Scientist: The target is the helicase-associated domain-containing protein from Porticoccus: MKDLDTKMEETTATPWDQWFEMLTAFKAEKGHCLVPHNYKTPEGYPLWYWVRKMCRDKAKGELSEDQIERLNSLKFVWDLQDLPWEKGFAALQIYKAEFGDCLVPDGYVTRDNYPLGLWTWKQRYFEGNYPREKYHRLADLGFVWDLREYAWDRMYAALEAYQKEYGDCLVPAGYIVEGGVDLSMWVTRQRSDLAHNYLTQVKLSKLNRLGFCWATADDLPHVLFVPRDNSKKSNISTSSRPL

The starting minibinder is: GLNERIDAEVRRLIRETDALMAAKDLAGIYAFFVDAKRLIEKHSRSRYARRRLLEAFDYAFRKHLELAEQ

The predicted pose of the binder on its target:
């Protein structure tokens, strides 16, 4: 227990600017300021203790405005209760940089064993009571809050592209679009959704503006469904990310 | 009733988390999260069950992070 007194003396003797430089180096290596419990620099300095001290000193009003501004420039996390959220957000930023979006599969785990898929699932589960600042930070990153609406919009865009190509919305069976989905099955689903009053007025209006045909396949002569094949045109050999 | 069964599940989940932490079993902790997620979704219509099970989920999530940083 003599080591506690030694650690306090070393922390006090080391200039504030030197500690700040160590934190800057940590951020440069790790991409964040989330210093683990009991972390020491390669030189043996107890950086986690100093980070905790900065949080306490700010709460006591013992940091200068300049010290606070410098720590803020590193995106320093002052509230330890926010640490779990900040770790998830940082992991999501890395995921987006690698994969180009924030559509993290439920089972996805980062290389350092952070369960990011479960983290994103949890954020959507609390959507209605979500803190405003964190909501906007996720939205600015491109986080998708409503996966069902996102999926509907993608299939609508595929039908829009089909209509632009062929001049109608009479999609033959087996017309495969991005993600391996049969567009004709989605079209059939929209007819069913209308029949059961599951289709919102906005979606109904969008489909109507596109010239969507509400008659079922049983009500249309087969001669109206011209054979069409998207496989050669789209060259869909994409990765199989769940969506 | 249901609330008593939920409280028992929460206690079980906490005990299992502590055992996985003691064993330093990261793969087991991941499998635990998948099961906890399914349990929360099963009881999504009970406000009491949602709150209690999510507390257990958050406990396990924090413990997992502590282990992963070692």
């Amino acid at each position: 227990m003599k080591d506690l007194d030694t650690k306090m003396e070393e922390t006090t003797a080391t200039p504030w600017d030197q500690w700040f430089e160590m934190l800057t180096a940590f951020k440069a290596e790790k991409g964040h300021c989330l210093v683990p419990h009991n972390y020491k620099t390669p030189e043996g300095y107890p950086l986690w203790y100093w980070v905790r001290k900065m949080c306490r000193d700010k709460a006591k009003g013992e940091l200068s405005e300049d010290q606070i501004e410098r720590l803020n420039s590193l995106k320093f996390v002052w509230d330890l209760q926010d640490l779990p959220w900040e770790k998830g957000f940082a992991a999501l930023q890395i995921y987006k940089a690698e994969f180009g979006d924030c559509l993290v599969p439920d089972g996805y785990v980062t290389r350092d064993n952070y369960p990011l898929g479960l983290w994103t699932w949890k954020q959507r589960y609390f959507e209605g009571n979500y803190p405003r600042e964190k909501y906007h930070r996720l939205a600015d990153l491109g986080f998708v809050w409503d996966l069902r609406e996102y999926a509907w919009d993608r299939m609508y865009a595929a039908l829009e592209a089909y209509q632009k190509e062929y001049g109608d919305c009479l999609v033959p069976a087996g017309y495969i679009v991005e993600g391996g989905v049969d567009l004709s099955m989605w079209v059939t689903r929209q007819r069913s959704d209308l029949a059961h009053n599951y289709l919102t007025q906005v979606k109904l209006s969008k489909l109507n503006r596109l010239g969507f045909c509400w008659a079922t396949a049983d009500d249309l002569p087969h001669v109206l469904f011209v054979p069409r094949d998207n496989s050669k045109k789209s060259n869909i050999s994409t990765s199989s990310r769940p969506l | 009733g249901l609330n008593e069964r939920i409280d028992a599940e929460v206690r079980r989940l906490i005990r299992e988390t502590d055992a996985l932490m003691a064993a330093k079993d990261l793969a087991g902790i991941y499998a635990f999260f998948v099961d906890a997620k399914r349990l929360i979704e099963k009881h999504s219509r009970s406000r009491y069950a949602r709150r209690r099970l999510l507390e257990a989920f958050d406990y396990a999530f924090r413990k997992h992070l502590e282990l992963a940083e070692q």

Colleague: Every structure and binding outcome here is computed, not measured.

Scientist: Does the L65V variant bind more tightly than the starting design?

Colleague: Yes, far more tightly in the prediction, so it becomes our reference, the best design so far. Leu65, on the binder's third helix, touches target Lys87 and Tyr114. Valine keeps only Tyr114, and binder His64 loses a hydrogen bond to the target's Asn113 backbone. Lost contacts hardly explain a gain, but a shorter side chain may fit better.

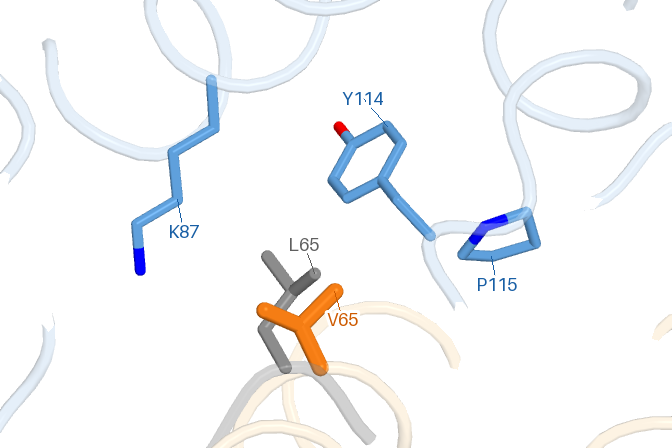
L65V beside target Lys87, Tyr114 and Pro115, with the old side chain gray, the new one orange and target residues blue. Each close-up shows one of several predicted models, with close polar atoms joined by dashes; the text counts only contacts that most of the models share.

Scientist: Does K37Y bind more tightly or more loosely than the reference?

Colleague: Far more loosely, as modelled. Lys37, on the binder's second helix, forms a salt bridge with target Asp106 and lies against Trp121. Tyrosine cannot be placed reliably, and losing the charge pair probably hurts.

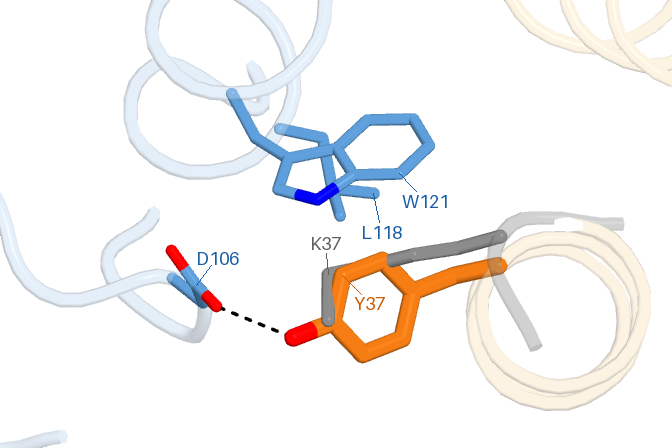
K37Y with target Asp106, Leu118 and Trp121.

Scientist: How do S46D and R62E together affect recognition?

Colleague: Predicted recognition improves, and both join the reference. Binder loop position 46 has no lasting target contact either way. On helix three, Glu62 meets target Pro84, whereas arginine had no stable partner. Binder Ile40 also gains a backbone hydrogen bond to target Tyr125. Neither change can take the credit alone.

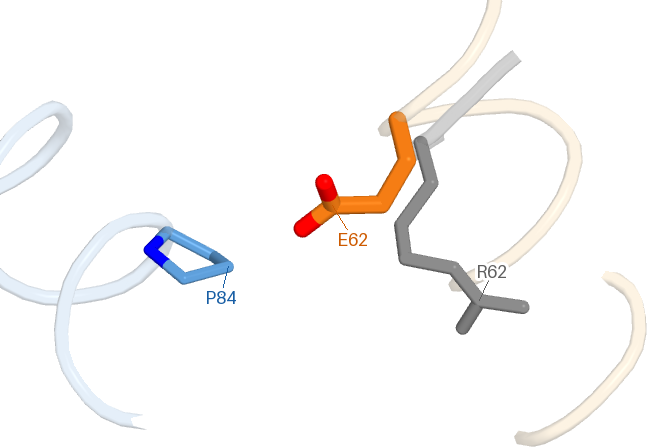
R62E with target Pro84.

Scientist: Does E62I bind more tightly than this reference?

Colleague: No, less tightly, by prediction. Glutamate rests against target Pro84, while isoleucine only grazes it. The position may prefer a polar or acidic group.

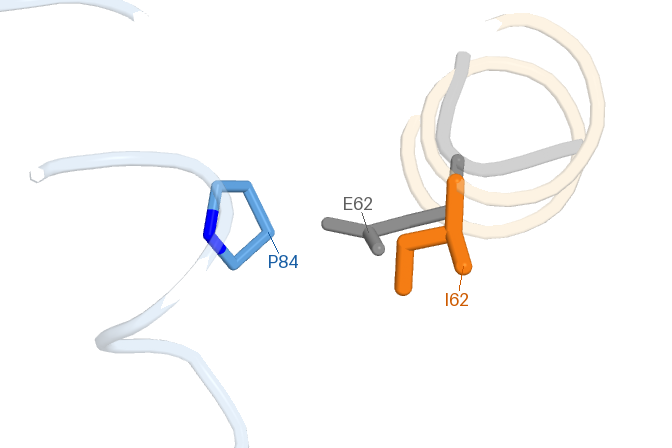
E62I near target Pro84, with the old binder overlaid on the new pose.

Scientist: Is binding tighter or looser with I40Y?

Colleague: Looser, in the model. Both side chains reach from helix two to target Trp121 and Tyr125, but the backbone hydrogen bond to Tyr125 disappears. Binder Tyr30 also leaves target Pro115, and binder Arg50 leaves Tyr125, although His64 regains its bond to target Asn113. The bulkier ring may shift how the helices sit.

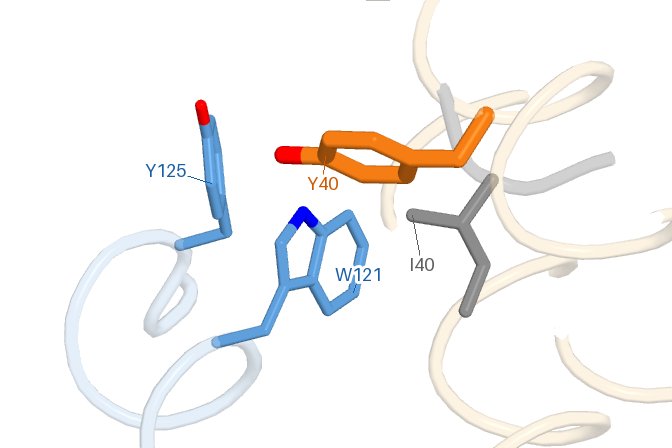
I40Y with target Trp121 and Tyr125.

Scientist: What do E41I and R51Y do to recognition?

Colleague: Predicted recognition is essentially the same, so neither is kept. Binder Ile41 still touches target Trp121 but lacks glutamate's hydrogen bond to it, which suggests that bond is dispensable. Binder position 51 has no persistent target contact before or after.

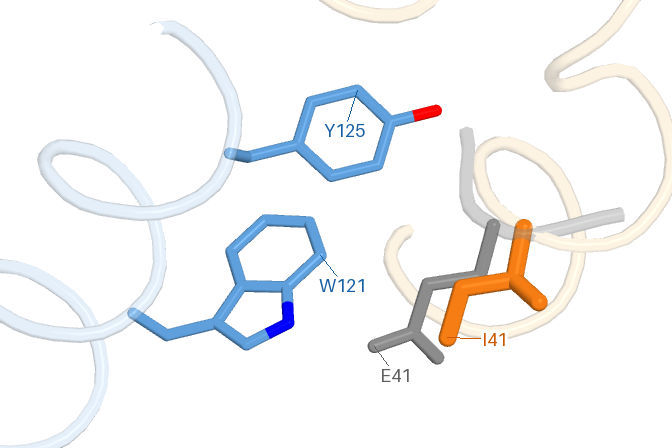
E41I with target Trp121 and Tyr125.

Scientist: Does E62W tighten binding?

Colleague: No, computed binding is far weaker. Tryptophan touches target Pro84 as glutamate does, and binder His64 recovers its bond to target Asn113, so the contacts don't explain the drop. As with isoleucine, trading an acid for a hydrophobic group may be the cost.

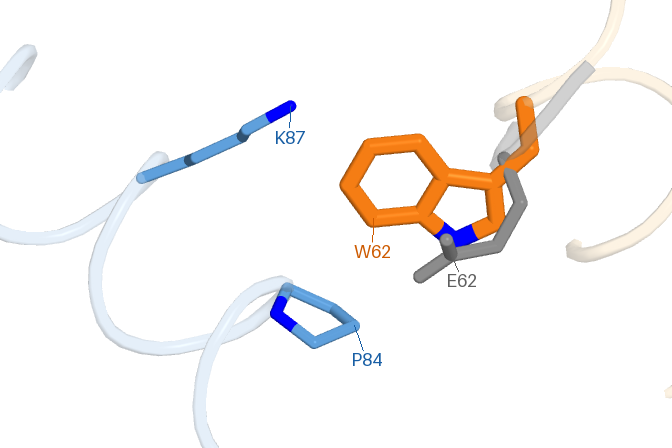
E62W with target Pro84 and Lys87.

Scientist: Does K37W hold the target more tightly or more loosely?

Colleague: Far more loosely, the prediction says. Tryptophan keeps lysine's contacts with target Leu118 and Trp121 and touches Asp106, but cannot form the salt bridge. Both aromatic replacements fare badly, suggesting that packing cannot substitute for the charge.

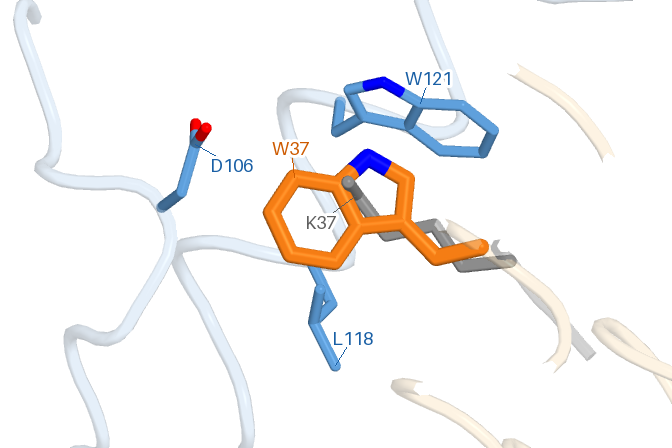
K37W with target Asp106, Leu118 and Trp121.

Scientist: I wonder how Y30K affects recognition.

Colleague: It looks unchanged in the model, so Tyr30 stays. That helix-two ring covers target Val109, Pro115 and Leu118, while lysine finds no steady partner. Binder Leu26 loses target Asn113, and Ile40 its backbone hydrogen bond. New contacts, from binder Glu41 to target Tyr125 and binder Val65 to target Pro115, may compensate.

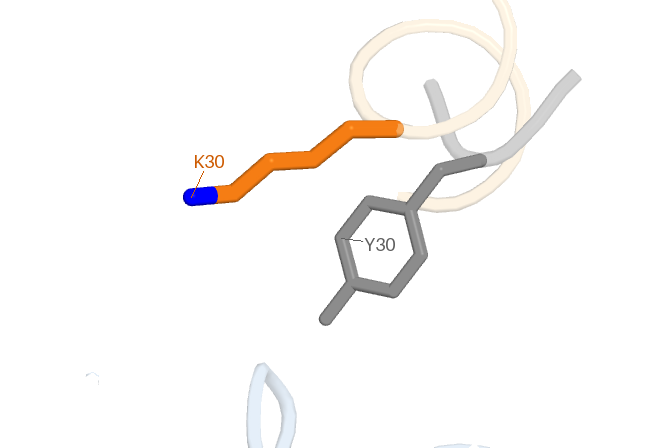
Y30K, with the old binder overlaid on the new pose and no target residue close enough to draw.

Scientist: Does F61E bind more tightly than the reference?

Colleague: No, it is predicted to bind far less tightly. Phe61, on helix three, nestles among target Tyr114, Pro115, Leu118 and Trp119. Glutamate instead makes a hydrogen bond to Tyr114 and a salt bridge to target Lys122, while binder Val65 picks up target Lys87. These apparently cannot repay the loss of a ring in a hydrophobic patch.

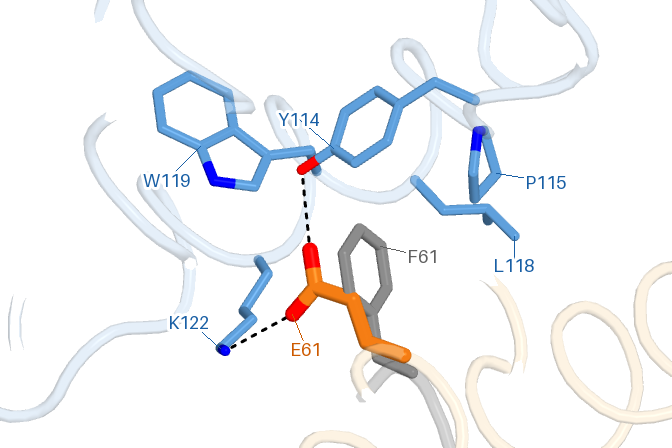
F61E with target Tyr114, Pro115, Leu118, Trp119 and Lys122.

Scientist: Which way does V65W move binding?

Colleague: It is expected to be far looser. Valine touches only target Tyr114, whereas tryptophan also reaches Leu83 and Lys87. Binder Ala68 loses target Asn113, and binder Glu69 comes near the like charge of target Asp112. Together with the leucine result, this suggests that bulk here disturbs the fit.

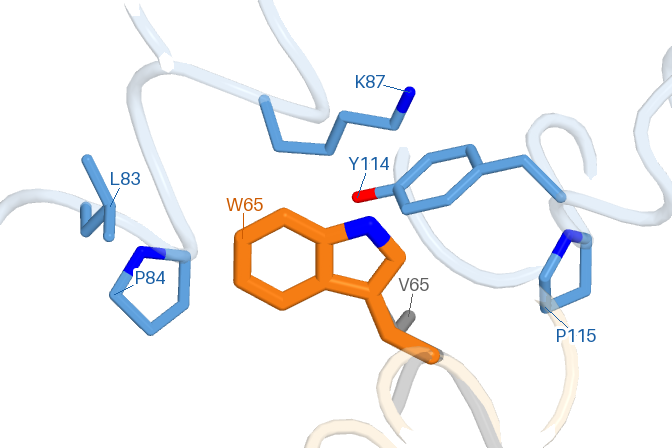
V65W with target Leu83, Pro84, Lys87, Tyr114 and Pro115.

Scientist: How does recognition respond to E41K with H64Y?

Colleague: It stays about level in the prediction, and neither is adopted. Binder Lys41 lacks glutamate's hydrogen bond to target Trp121, only brushing that ring and Tyr125. Tyr64 sits against target Pro115, as histidine does. Binder Leu26 and Ala68 lose target Asn113, and Ile40 its backbone bond, at no evident net cost.

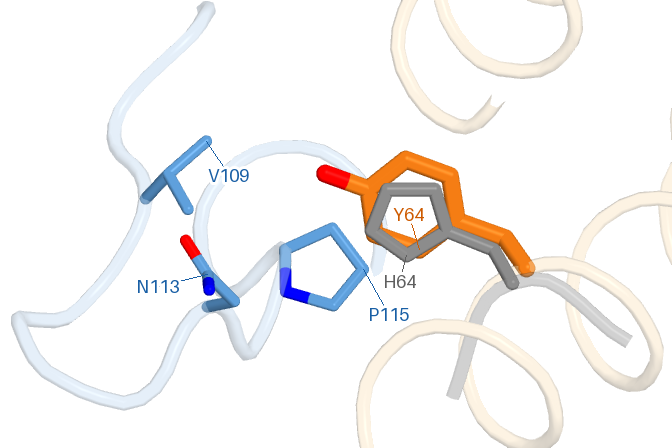
H64Y with target Val109, Asn113 and Pro115.

Scientist: Does R50K bind more tightly?

Colleague: No, about as tightly, as computed, so Arg50 stays on helix three. Lysine preserves the charge and the contact with target Tyr125 and adds Phe126, while binder His64 bonds to the target's Asn113 backbone. The additions seem to count for little.

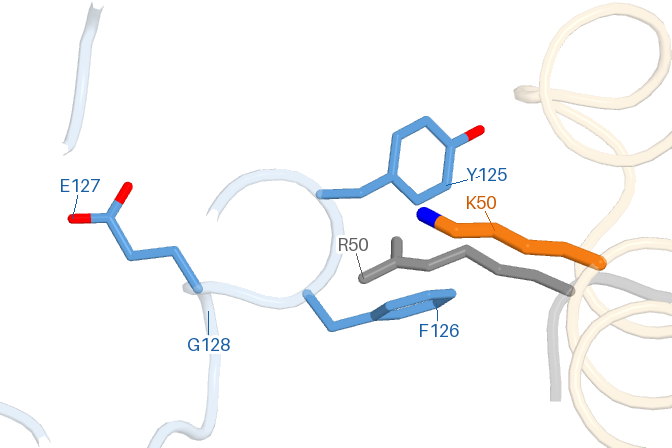
R50K with target Tyr125, Phe126, Glu127 and Gly128.

Scientist: Is F33I tighter or looser than the reference?

Colleague: Tighter, by prediction, and it becomes the new reference. Phenylalanine, on helix two, touches target Pro115 and Leu118, while isoleucine keeps only Leu118. A smaller hydrophobic group may settle more comfortably, though the contacts alone don't show why.

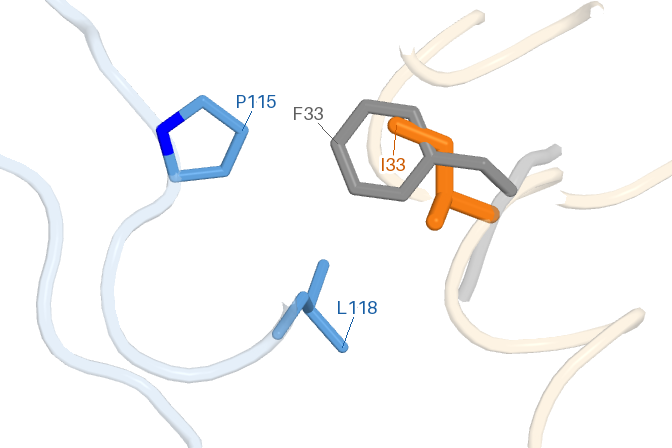
F33I with target Pro115 and Leu118.

Scientist: What is the effect of L54Q on recognition?

Colleague: Modelled recognition is much the same, so Leu54 remains. From helix three, leucine touches target Lys122 and Phe126. Glutamine retains only Phe126, which binder Ile40 now also reaches, perhaps offsetting the loss.

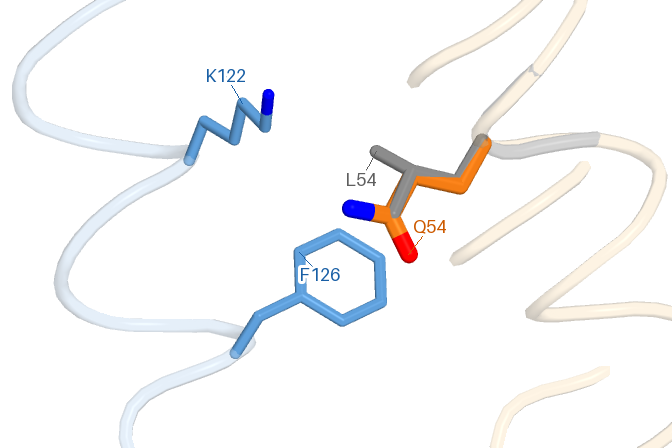
L54Q near target Lys122 and Phe126, with the old binder overlaid on the new pose.

Scientist: Does V34M strengthen binding?

Colleague: No, predicted binding is about equal, and Val34 stays. Either side chain leans from helix two onto target Leu118, and methionine's extra length finds no new partner.

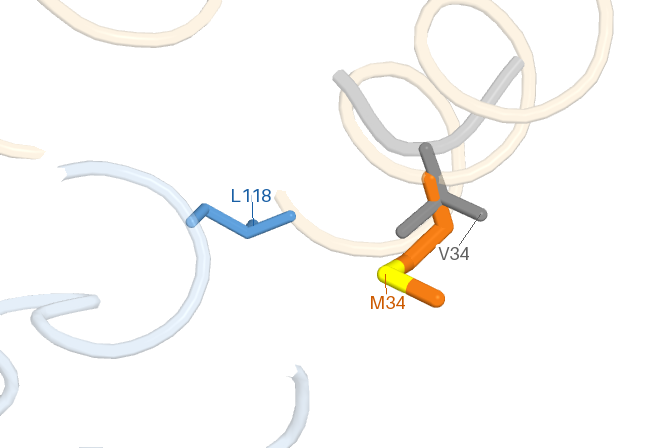
V34M with target Leu118.

Scientist: Would H64R bind more tightly or more loosely?

Colleague: Neither, it is expected to bind about as well, so the reference stands. Arginine exchanges histidine's contact with target Pro115 for a hydrogen bond to the target's Asn113 backbone, while binder Leu26 loses Asn113. That looks like an even trade.

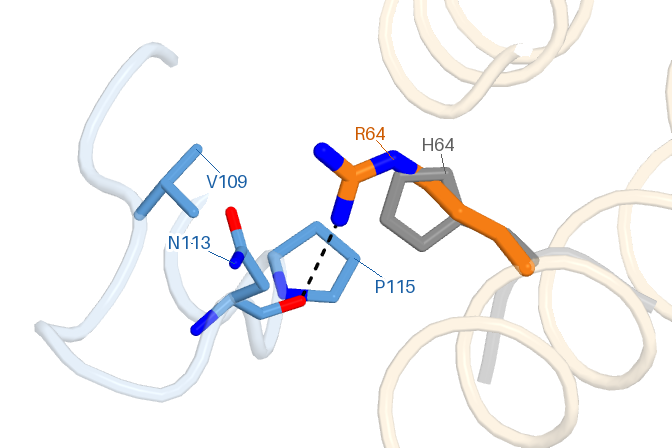
H64R with target Val109, Asn113 and Pro115.

Scientist: How does H64M affect recognition?

Colleague: Computed recognition is essentially unchanged, so His64 stays. Methionine keeps the contact with target Pro115, and binder Ile40 and Glu41 gain target Phe126 and Tyr125, respectively. Position 64 seems to accept varied chemistry.

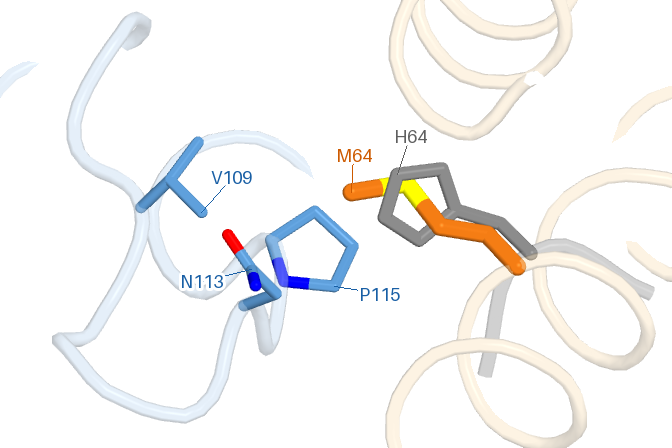
H64M with target Val109, Asn113 and Pro115.

Scientist: Which design is best overall?

Colleague: The one carrying F33I, S46D, R62E and L65V. It is predicted to bind far better than the start, with a confidently modelled interface: GLNERIDAEVRRLIRETDALMAAKDLAGIYAFIVDAKRLIEKHSRDRYARRRLLEAFDYAFEKHVELAEQ

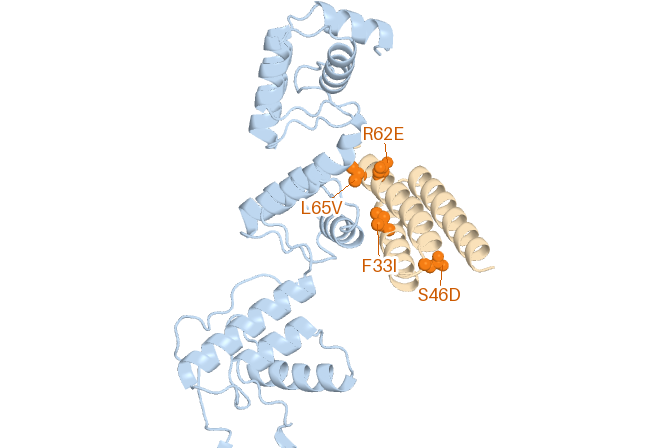
The final complex, with the target pale blue, the binder pale orange and side chains that differ from the start as orange spheres.

Scientist: What does this target want from a binder?

Colleague: The predictions favor two helices covering the target's largely aromatic surface, from Tyr114 and Pro115 through Leu118 and Trp121 to Phe126. The clearest preferences are for binder Phe61 in the hydrophobic patch and binder Lys37 paired with target Asp106. Binder Phe57 also lies against target Leu118, Trp121 and Lys122, and binder Asp58 and Glu69 form salt bridges with target Lys122 and Lys87, though no variant tests those three.

Elsewhere on the binder, the predictions favor compact, branched side chains at Ile33, Ile40 and Val65, and glutamate at 62. Positions 30, 34, 41, 50, 54 and 64 tolerate the changes tried. What they disfavor is an aromatic ring at 37 or 40, an acid at 61, a hydrophobic group at 62 and bulk at 65, even when it adds contacts.